# Interface mutations in a nanobody designed against bacterial glutaredoxin

Target, bacterial glutaredoxin: MAKVVIYTVDYCPYCNKAKKLLKEKCIEFEDHDITANETEGRKQLGEMLGIEGRVSVPQIIINGKHIGGYTDLKALDESGKLDELFNSPTN

Starting nanobody (both chains numbered sequentially): EVQLVESGGGLVQTGDSLRLSCAASGSTDGTYAMAWFRQAPGKQRELVARVYLNGRIDYADFAKVRFTISRDTAKQTVYLQMSSLRPEDTAVYYCAVKELFSEYWGQGTQVTVSS

Predicted structure:
Amino acid sequence: MAKVVIYTVDYCPYCNKAKKLLKEKCIEFEDHDITANETEGRKQLGEMLGIEGRVSVPQIIINGKHIGGYTDLKALDESGKLDELFNSPTN
Amino acid sequence: EVQLVESGGGLVQTGDSLRLSCAASGSTDGTYAMAWFRQAPGKQRELVARVYLNGRIDYADFAKVRFTISRDTAKQTVYLQMSSLRPEDTAVYYCAVKELFSEYWGQGTQVTVSS
Repeated sequence: MAKVVIYTVDYCPYCNKAKKLLKEKCIEFEDHDITANETEGRKQLGEMLGIEGRVSVPQIIINGKHIGGYTDLKALDESGKLDELFNSPTN
Repeated sequence: EVQLVESGGGLVQTGDSLRLSCAASGSTDGTYAMAWFRQAPGKQRELVARVYLNGRIDYADFAKVRFTISRDTAKQTVYLQMSSLRPEDTAVYYCAVKELFSEYWGQGTQVTVSS
């Protein structure tokens, strides 16, 4: 089964859009809200993901694979590939 | 909390190959970067190779030609294929995992390369 992890800050409109999309598709996700330590959180997120420079939110990971941000999640959904991930076991 | 178990070390001869493995377990969502470090006696621990979540890989200069890092995300396992081993590669090899705000280390596996 696929697992969704998302990194967010609480005031971010695209973070809220990403969570809304997942909820509408009945997809469970783990939300890591970094608002309380945002500057260091964005730095550490870049070091984990392999991103240099500015690290945006949200950052979305499915089955340990880095998907990107909201626009990437939306594109995955619009192509039907998001539904495919949750209809098949990971191999 | 993430637990790391390295394996595959041992005593080999110059020119031999070894494959190290590191399995990650415990309370993790599979969201982390993984790396191999090594520490020879009396020296500082140094990076060998790192694989990031986005697929980017960094190698230390000494490792670029002879070593290959890879990850099996489904098994939460990282590998280090070491080829053309030399006596100067003798060290304890450590697996490390970077999550957000946390870094975890294995106990290490000894690699000894004889002449």

All structures and binding changes described here were predicted by computation, and none was observed experimentally.

## CDR1 and CDR2 around target residues 47 to 52

For binding to the target, the CDR1 mutation Y32N was predicted to be beneficial. The binder's tyrosine had only grazed target M48, and the smaller, more polar asparagine did the same, so the contacts did not explain the gain. This candidate became the working design.

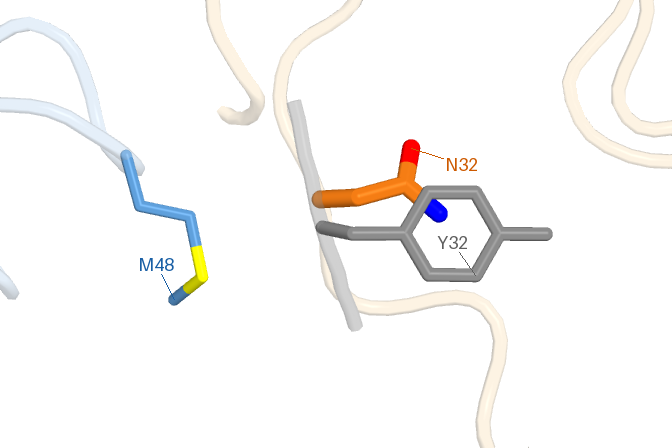
Binder mutation Y32N beside target M48, with the old side chain in gray, the new one in orange and the target in blue. Dashes in these pictures mark polar contacts in a single prediction; only those that persist from model to model count as bonds in the text.

With A33F, the binder was expected to bind far less strongly. Its A33 had rested against target M48, whereas the phenylalanine candidate could not be placed reliably on the target. A site that accommodated a methyl group probably lacked room for an aromatic ring. Alanine was retained.

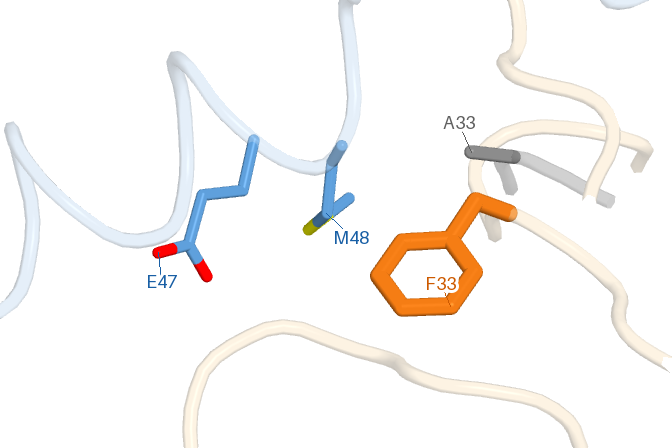
Binder mutation A33F with target E47 and M48.

Introduced into the working design, T28Y and Y52D produced a large loss in predicted binding. Binder T28 had made no lasting contact, but Y52 in CDR2 had lain against target E47, L49 and G50. No dependable complex emerged, and the pair was discarded. A carboxylate near target E47 may have been repelled, although the added bulk at binder position 28 could also have contributed.

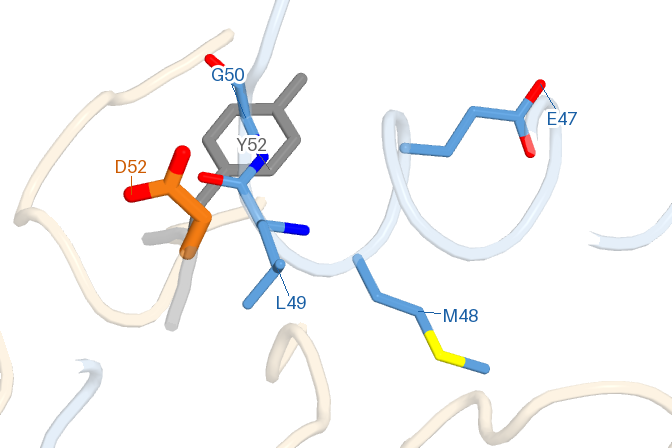
Binder mutation Y52D with target E47, M48, L49 and G50.

The combination of A33G and R56Y was computed to be strongly detrimental to binding. Binder A33 had touched target M48, while R56 had hydrogen-bonded to the backbone of target G50 and formed a salt bridge with target E52. The new binding geometry was uncertain, but glycine lacks the methyl group and tyrosine the positive charge, and either loss might have mattered. Neither mutation was kept.

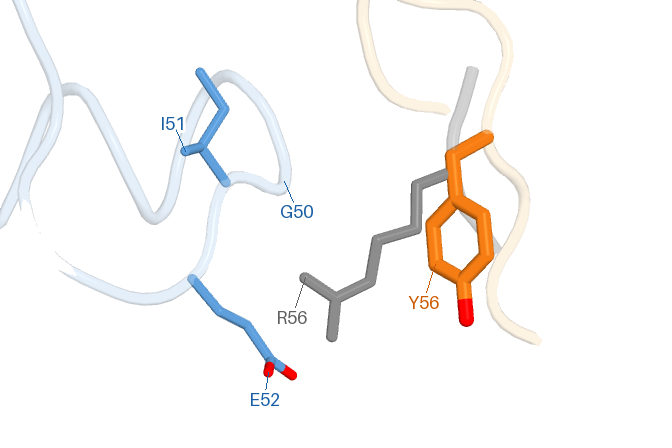
Binder mutation R56Y with target G50, I51 and E52.

Carrying N32D and Y52D, the binder was predicted to bind much more weakly, and both mutations were dropped. Binder N32 had only brushed target M48, while Y52 had covered target E47, L49 and G50. As with the earlier aspartate at position 52, no reliable arrangement was found. This suggested that negative charge was unwelcome near target E47, though Y52D had not been isolated.

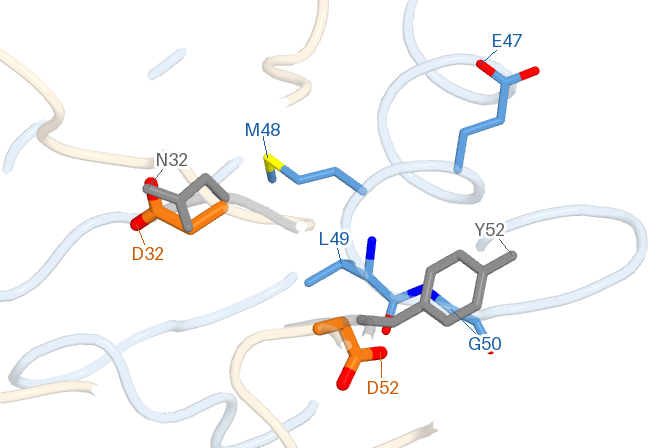
Binder mutations Y52D and N32D, laid onto the earlier design's pose, with target E47, M48, L49 and G50.

## CDR1 and the margins of the interface

Together, N32Y and the CDR3 mutation E99M caused a large drop in modelled binding. Binder N32 and E99 had each made only glancing contact with target M48, and the candidate had no trustworthy bound structure, so the contacts offered little explanation. Restoring tyrosine undid the earlier gain and plausibly accounted for part of the loss. The working design was unchanged.

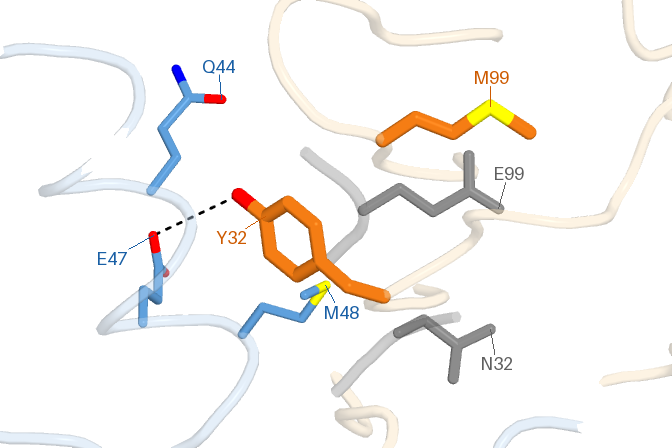
Binder mutations N32Y and E99M with target Q44, E47 and M48.

For predicted binding, T31A was about neutral. The binder's threonine had leaned on target I61, whereas alanine lightly touched target Y7, M48 and I61. The hydroxyl and extra methyl of threonine therefore seemed dispensable on this largely hydrophobic patch. The candidate was not adopted.

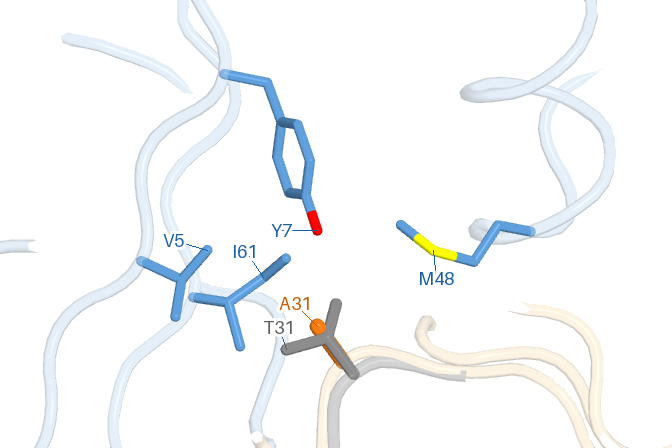
Binder mutation T31A with target V5, Y7, M48 and I61.

With T28S, the binder was expected to bind about as strongly as before. Neither threonine nor serine engaged the target consistently, so removing a methyl group while keeping the hydroxyl probably left the interface undisturbed. The working design retained T28.

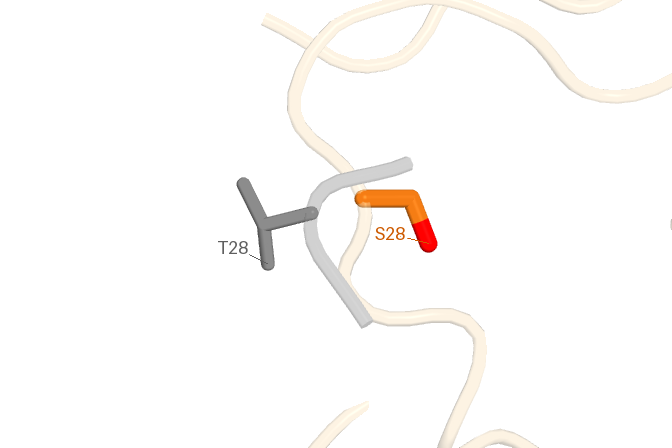
Binder mutation T28S, with no target residue near enough to be drawn.

## CDR2 and the hydrophobic residues of CDR3

In the working design, Y52S and L100S led to a large predicted loss of binding and were not kept. Binder Y52 had contacted target E47, L49 and G50, and L100 had nestled among target Y7, Q44 and L45. The candidate could not be positioned with confidence. A small, polar serine would probably fill the leucine's site poorly, but this pair alone could not separate the two effects.

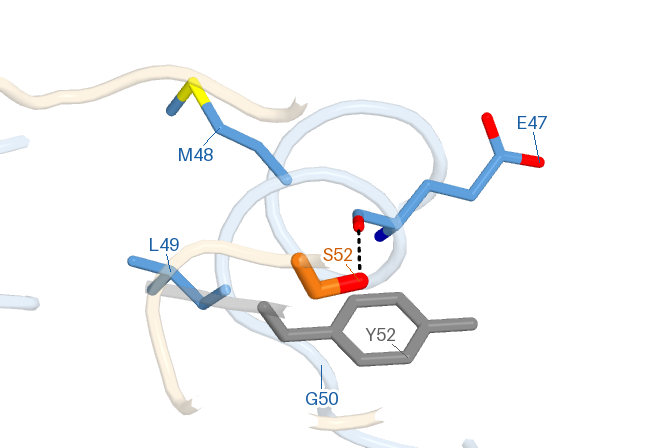
Binder mutation Y52S with target E47, M48, L49 and G50.

N54L with F101S was predicted to be highly detrimental to binding. Binder N54 had hydrogen-bonded to the backbone of target L49 and G50 and touched target H66, while binder F101 had lain along the target helix at E40, G41 and Q44. No convincing complex was obtained. A leucine side chain cannot form hydrogen bonds and serine cannot replace an aromatic face, so either mutation could have been responsible. Both were discarded.

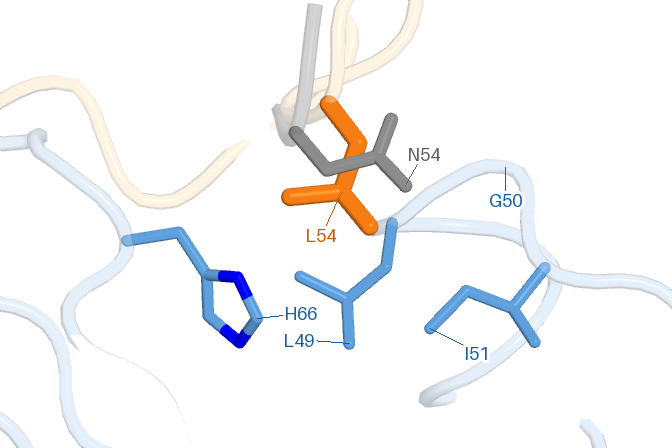
Binder mutation N54L with target L49, G50, I51 and H66.

## The loops facing the target's strands and helix

Edited by D29N and T31A, the binder was predicted to bind more strongly. Its D29 had touched target V5 but lain near the like charge of target E30. Asparagine kept the V5 contact and hydrogen-bonded to target H32. Binder position 31 shifted from target I61 to Y7 and M48, and binder F101 gained a backbone hydrogen bond to target Q44. Because T31A alone had been neutral, the gain probably came from D29N relieving repulsion, perhaps with help from the alanine. Both mutations entered the working design.

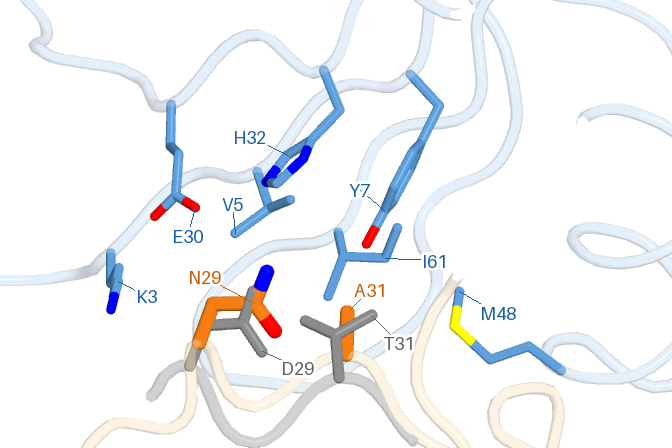
Binder mutations D29N and T31A with target V5, Y7, E30, H32, M48 and I61.

Introducing N32Y and L53I produced a large loss in computed binding. Binder position 32 still only skimmed target M48. Isoleucine at binder position 53 kept the leucine's main-chain hydrogen bond with target M48 and its contacts with L49 and I61, but no longer packed against M48. Nearby contacts rearranged: binder A31 gained a backbone hydrogen bond to target Y7, while binder N29 and A33 lost target V5 and M48, respectively. Branching closer to the backbone may have fitted poorly, but the restored tyrosine was also suspect. The candidate was rejected.

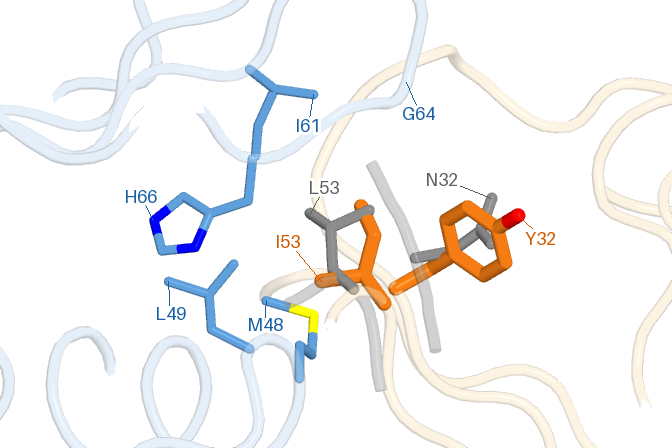
Binder mutations L53I and N32Y with target M48, L49, I61, G64 and H66.

For modelled binding, E99K with L100Y was roughly neutral. Binder position 99 stayed at the fringe of target Q44 and M48 despite the charge reversal. Tyrosine kept the leucine's contacts with target Y7, Q44 and L45 and also reached I34 and G41, but binder A31 lost its packing against target Y7, and binder F101 against target N37. The site apparently accepted a larger side chain without net benefit, and the working design stood.

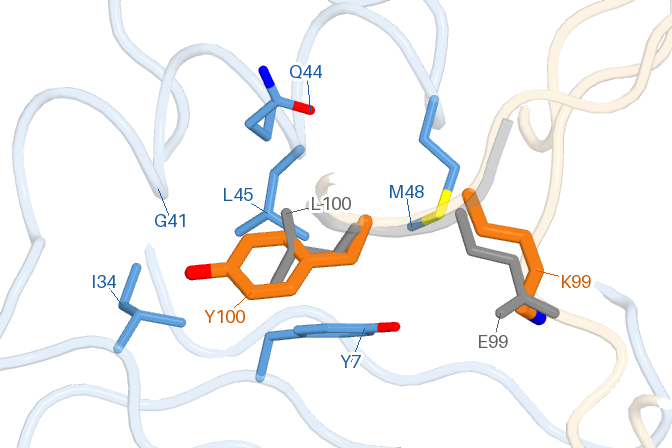
Binder mutations L100Y and E99K with target Y7, I34, G41, Q44, L45 and M48.

## CDR2 and the target loop around G50

With R56D and E99Q, the binder was expected to bind less strongly. Binder R56 had provided a salt bridge to target E52 and a hydrogen bond to the backbone of target G50. Aspartate scarcely reached G50, and binder N54 also lost its hold on that residue. Position 99 remained peripheral, so replacing a positive charge with a negative one near target E52 was the likelier cause. The pair was set aside.

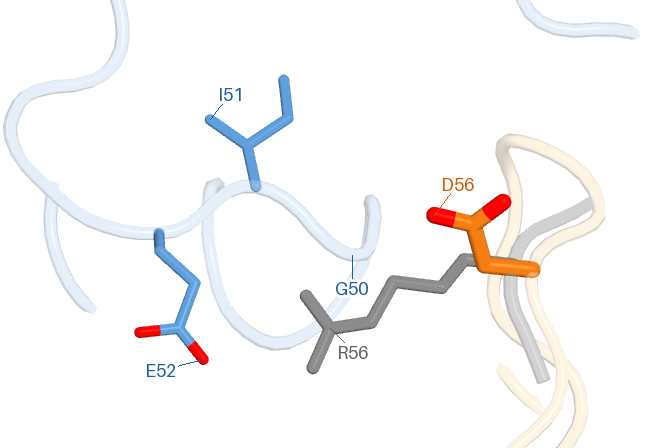
Binder mutation R56D with target G50, I51 and E52.

Applied to the working design, A31T and Y52H lowered predicted binding and were not kept. Threonine added target I61 to the alanine's contacts with Y7 and M48. Histidine stayed against target L49 and G50 but exchanged the tyrosine's packing on E47 for a hydrogen bond to its backbone. Elsewhere, binder L53, N54 and T73 lost packing against target M48, H66 and G64, respectively, which may have outweighed the local gains.

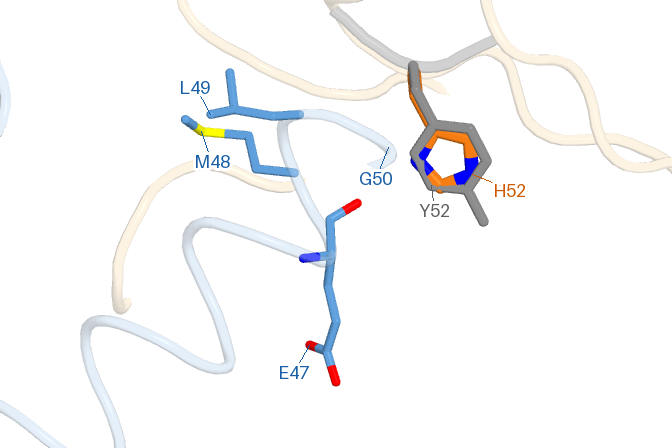
Binder mutation Y52H with target E47, M48, L49 and G50.

On its own, R56H was computed to be detrimental to binding. Histidine made no persistent contact, forfeiting the arginine's salt bridge with target E52 and hydrogen bond to target G50, and binder A31 also lost target M48. Being shorter and mostly uncharged, histidine presumably lacked the reach and charge that suited this loop, consistent with the tyrosine and aspartate candidates. Arginine was retained.

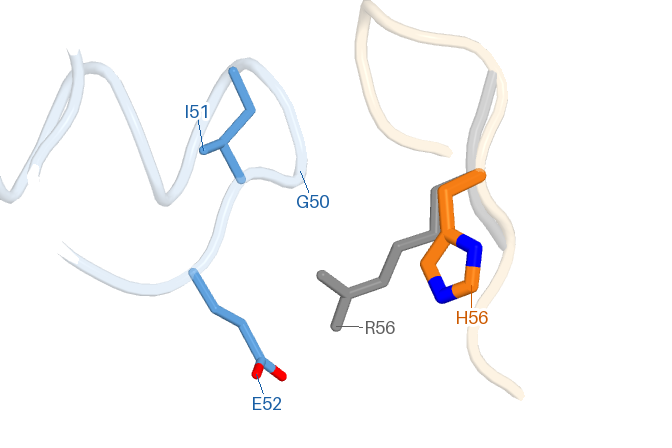
Binder mutation R56H with target G50, I51 and E52.

Bearing Y52S and E99Q, the binder was predicted to bind more strongly, and both mutations were adopted. Serine kept only target L49 among the tyrosine's contacts, and glutamine, like glutamate, hardly met target Q44 and M48. Binder A31 gained a backbone hydrogen bond to target Y7 and contact with L49, and binder R56 settled against target G50. Binder A33 and L53 lost packing against target M48, as did binder N29 against target V5. A smaller residue at position 52 may have let the loops reseat, and removing a negative charge may have helped, but neither mutation was tested alone.

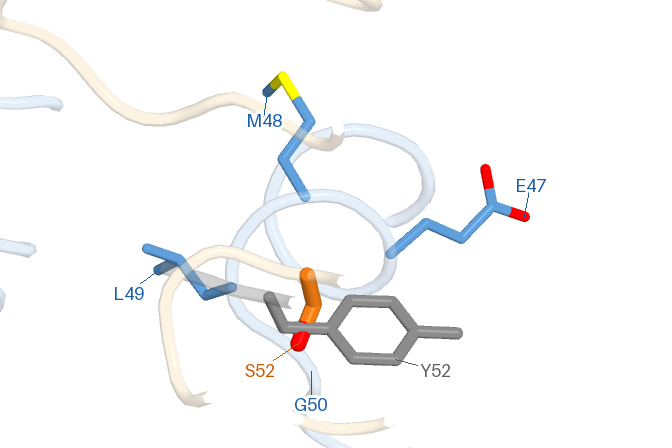
Binder mutation Y52S with target E47, M48, L49 and G50.

## The resulting interface

The best design carried D29N, T31A, Y32N, Y52S and E99Q. Its predicted binding was far better than that of the starting nanobody, and its interface was modelled with confidence.

Final nanobody: EVQLVESGGGLVQTGDSLRLSCAASGSTNGANAMAWFRQAPGKQRELVARVSLNGRIDYADFAKVRFTISRDTAKQTVYLQMSSLRPEDTAVYYCAVKQLFSEYWGQGTQVTVSS

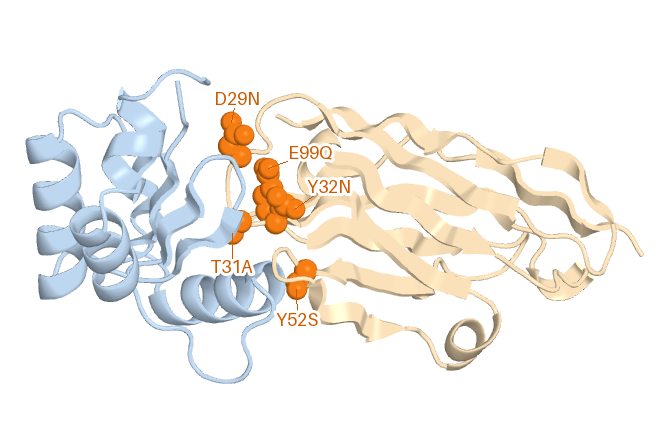
The whole final complex, with the target in pale blue, the binder in pale orange and side chains that differ from the start as orange spheres.

The predictions favored a CDR2 that followed the target backbone from M48 to G50. Binder L53 supplied a main-chain hydrogen bond and hydrophobic contact with target L49 and I61, binder N54 supplied a hydrogen-bonding amide, and binder R56 supplied a long, positive side chain for target E52. In CDR3, they favored a large hydrophobic residue at position 100 against target Y7 and the helix, with tyrosine tolerated alongside E99K. The aromatic F101 and the hydrogen-bonding K98 of the binder both engaged target Q44, although K98 was never varied.

Around this core, the predictions favored neutral amides at binder positions 29, 32 and 99, small residues at 31 and 33, and serine at 52 in combination with Q99. They disfavored aspartate at binder positions 29, 52 and 56, near target E30, E47 and E52, respectively, as well as aromatic bulk at binder positions 32 and 33 and serine at 100 or 101. Many of these preferences rested on paired mutations, and the most direct evidence supported keeping N32, A33 and R56 in the binder.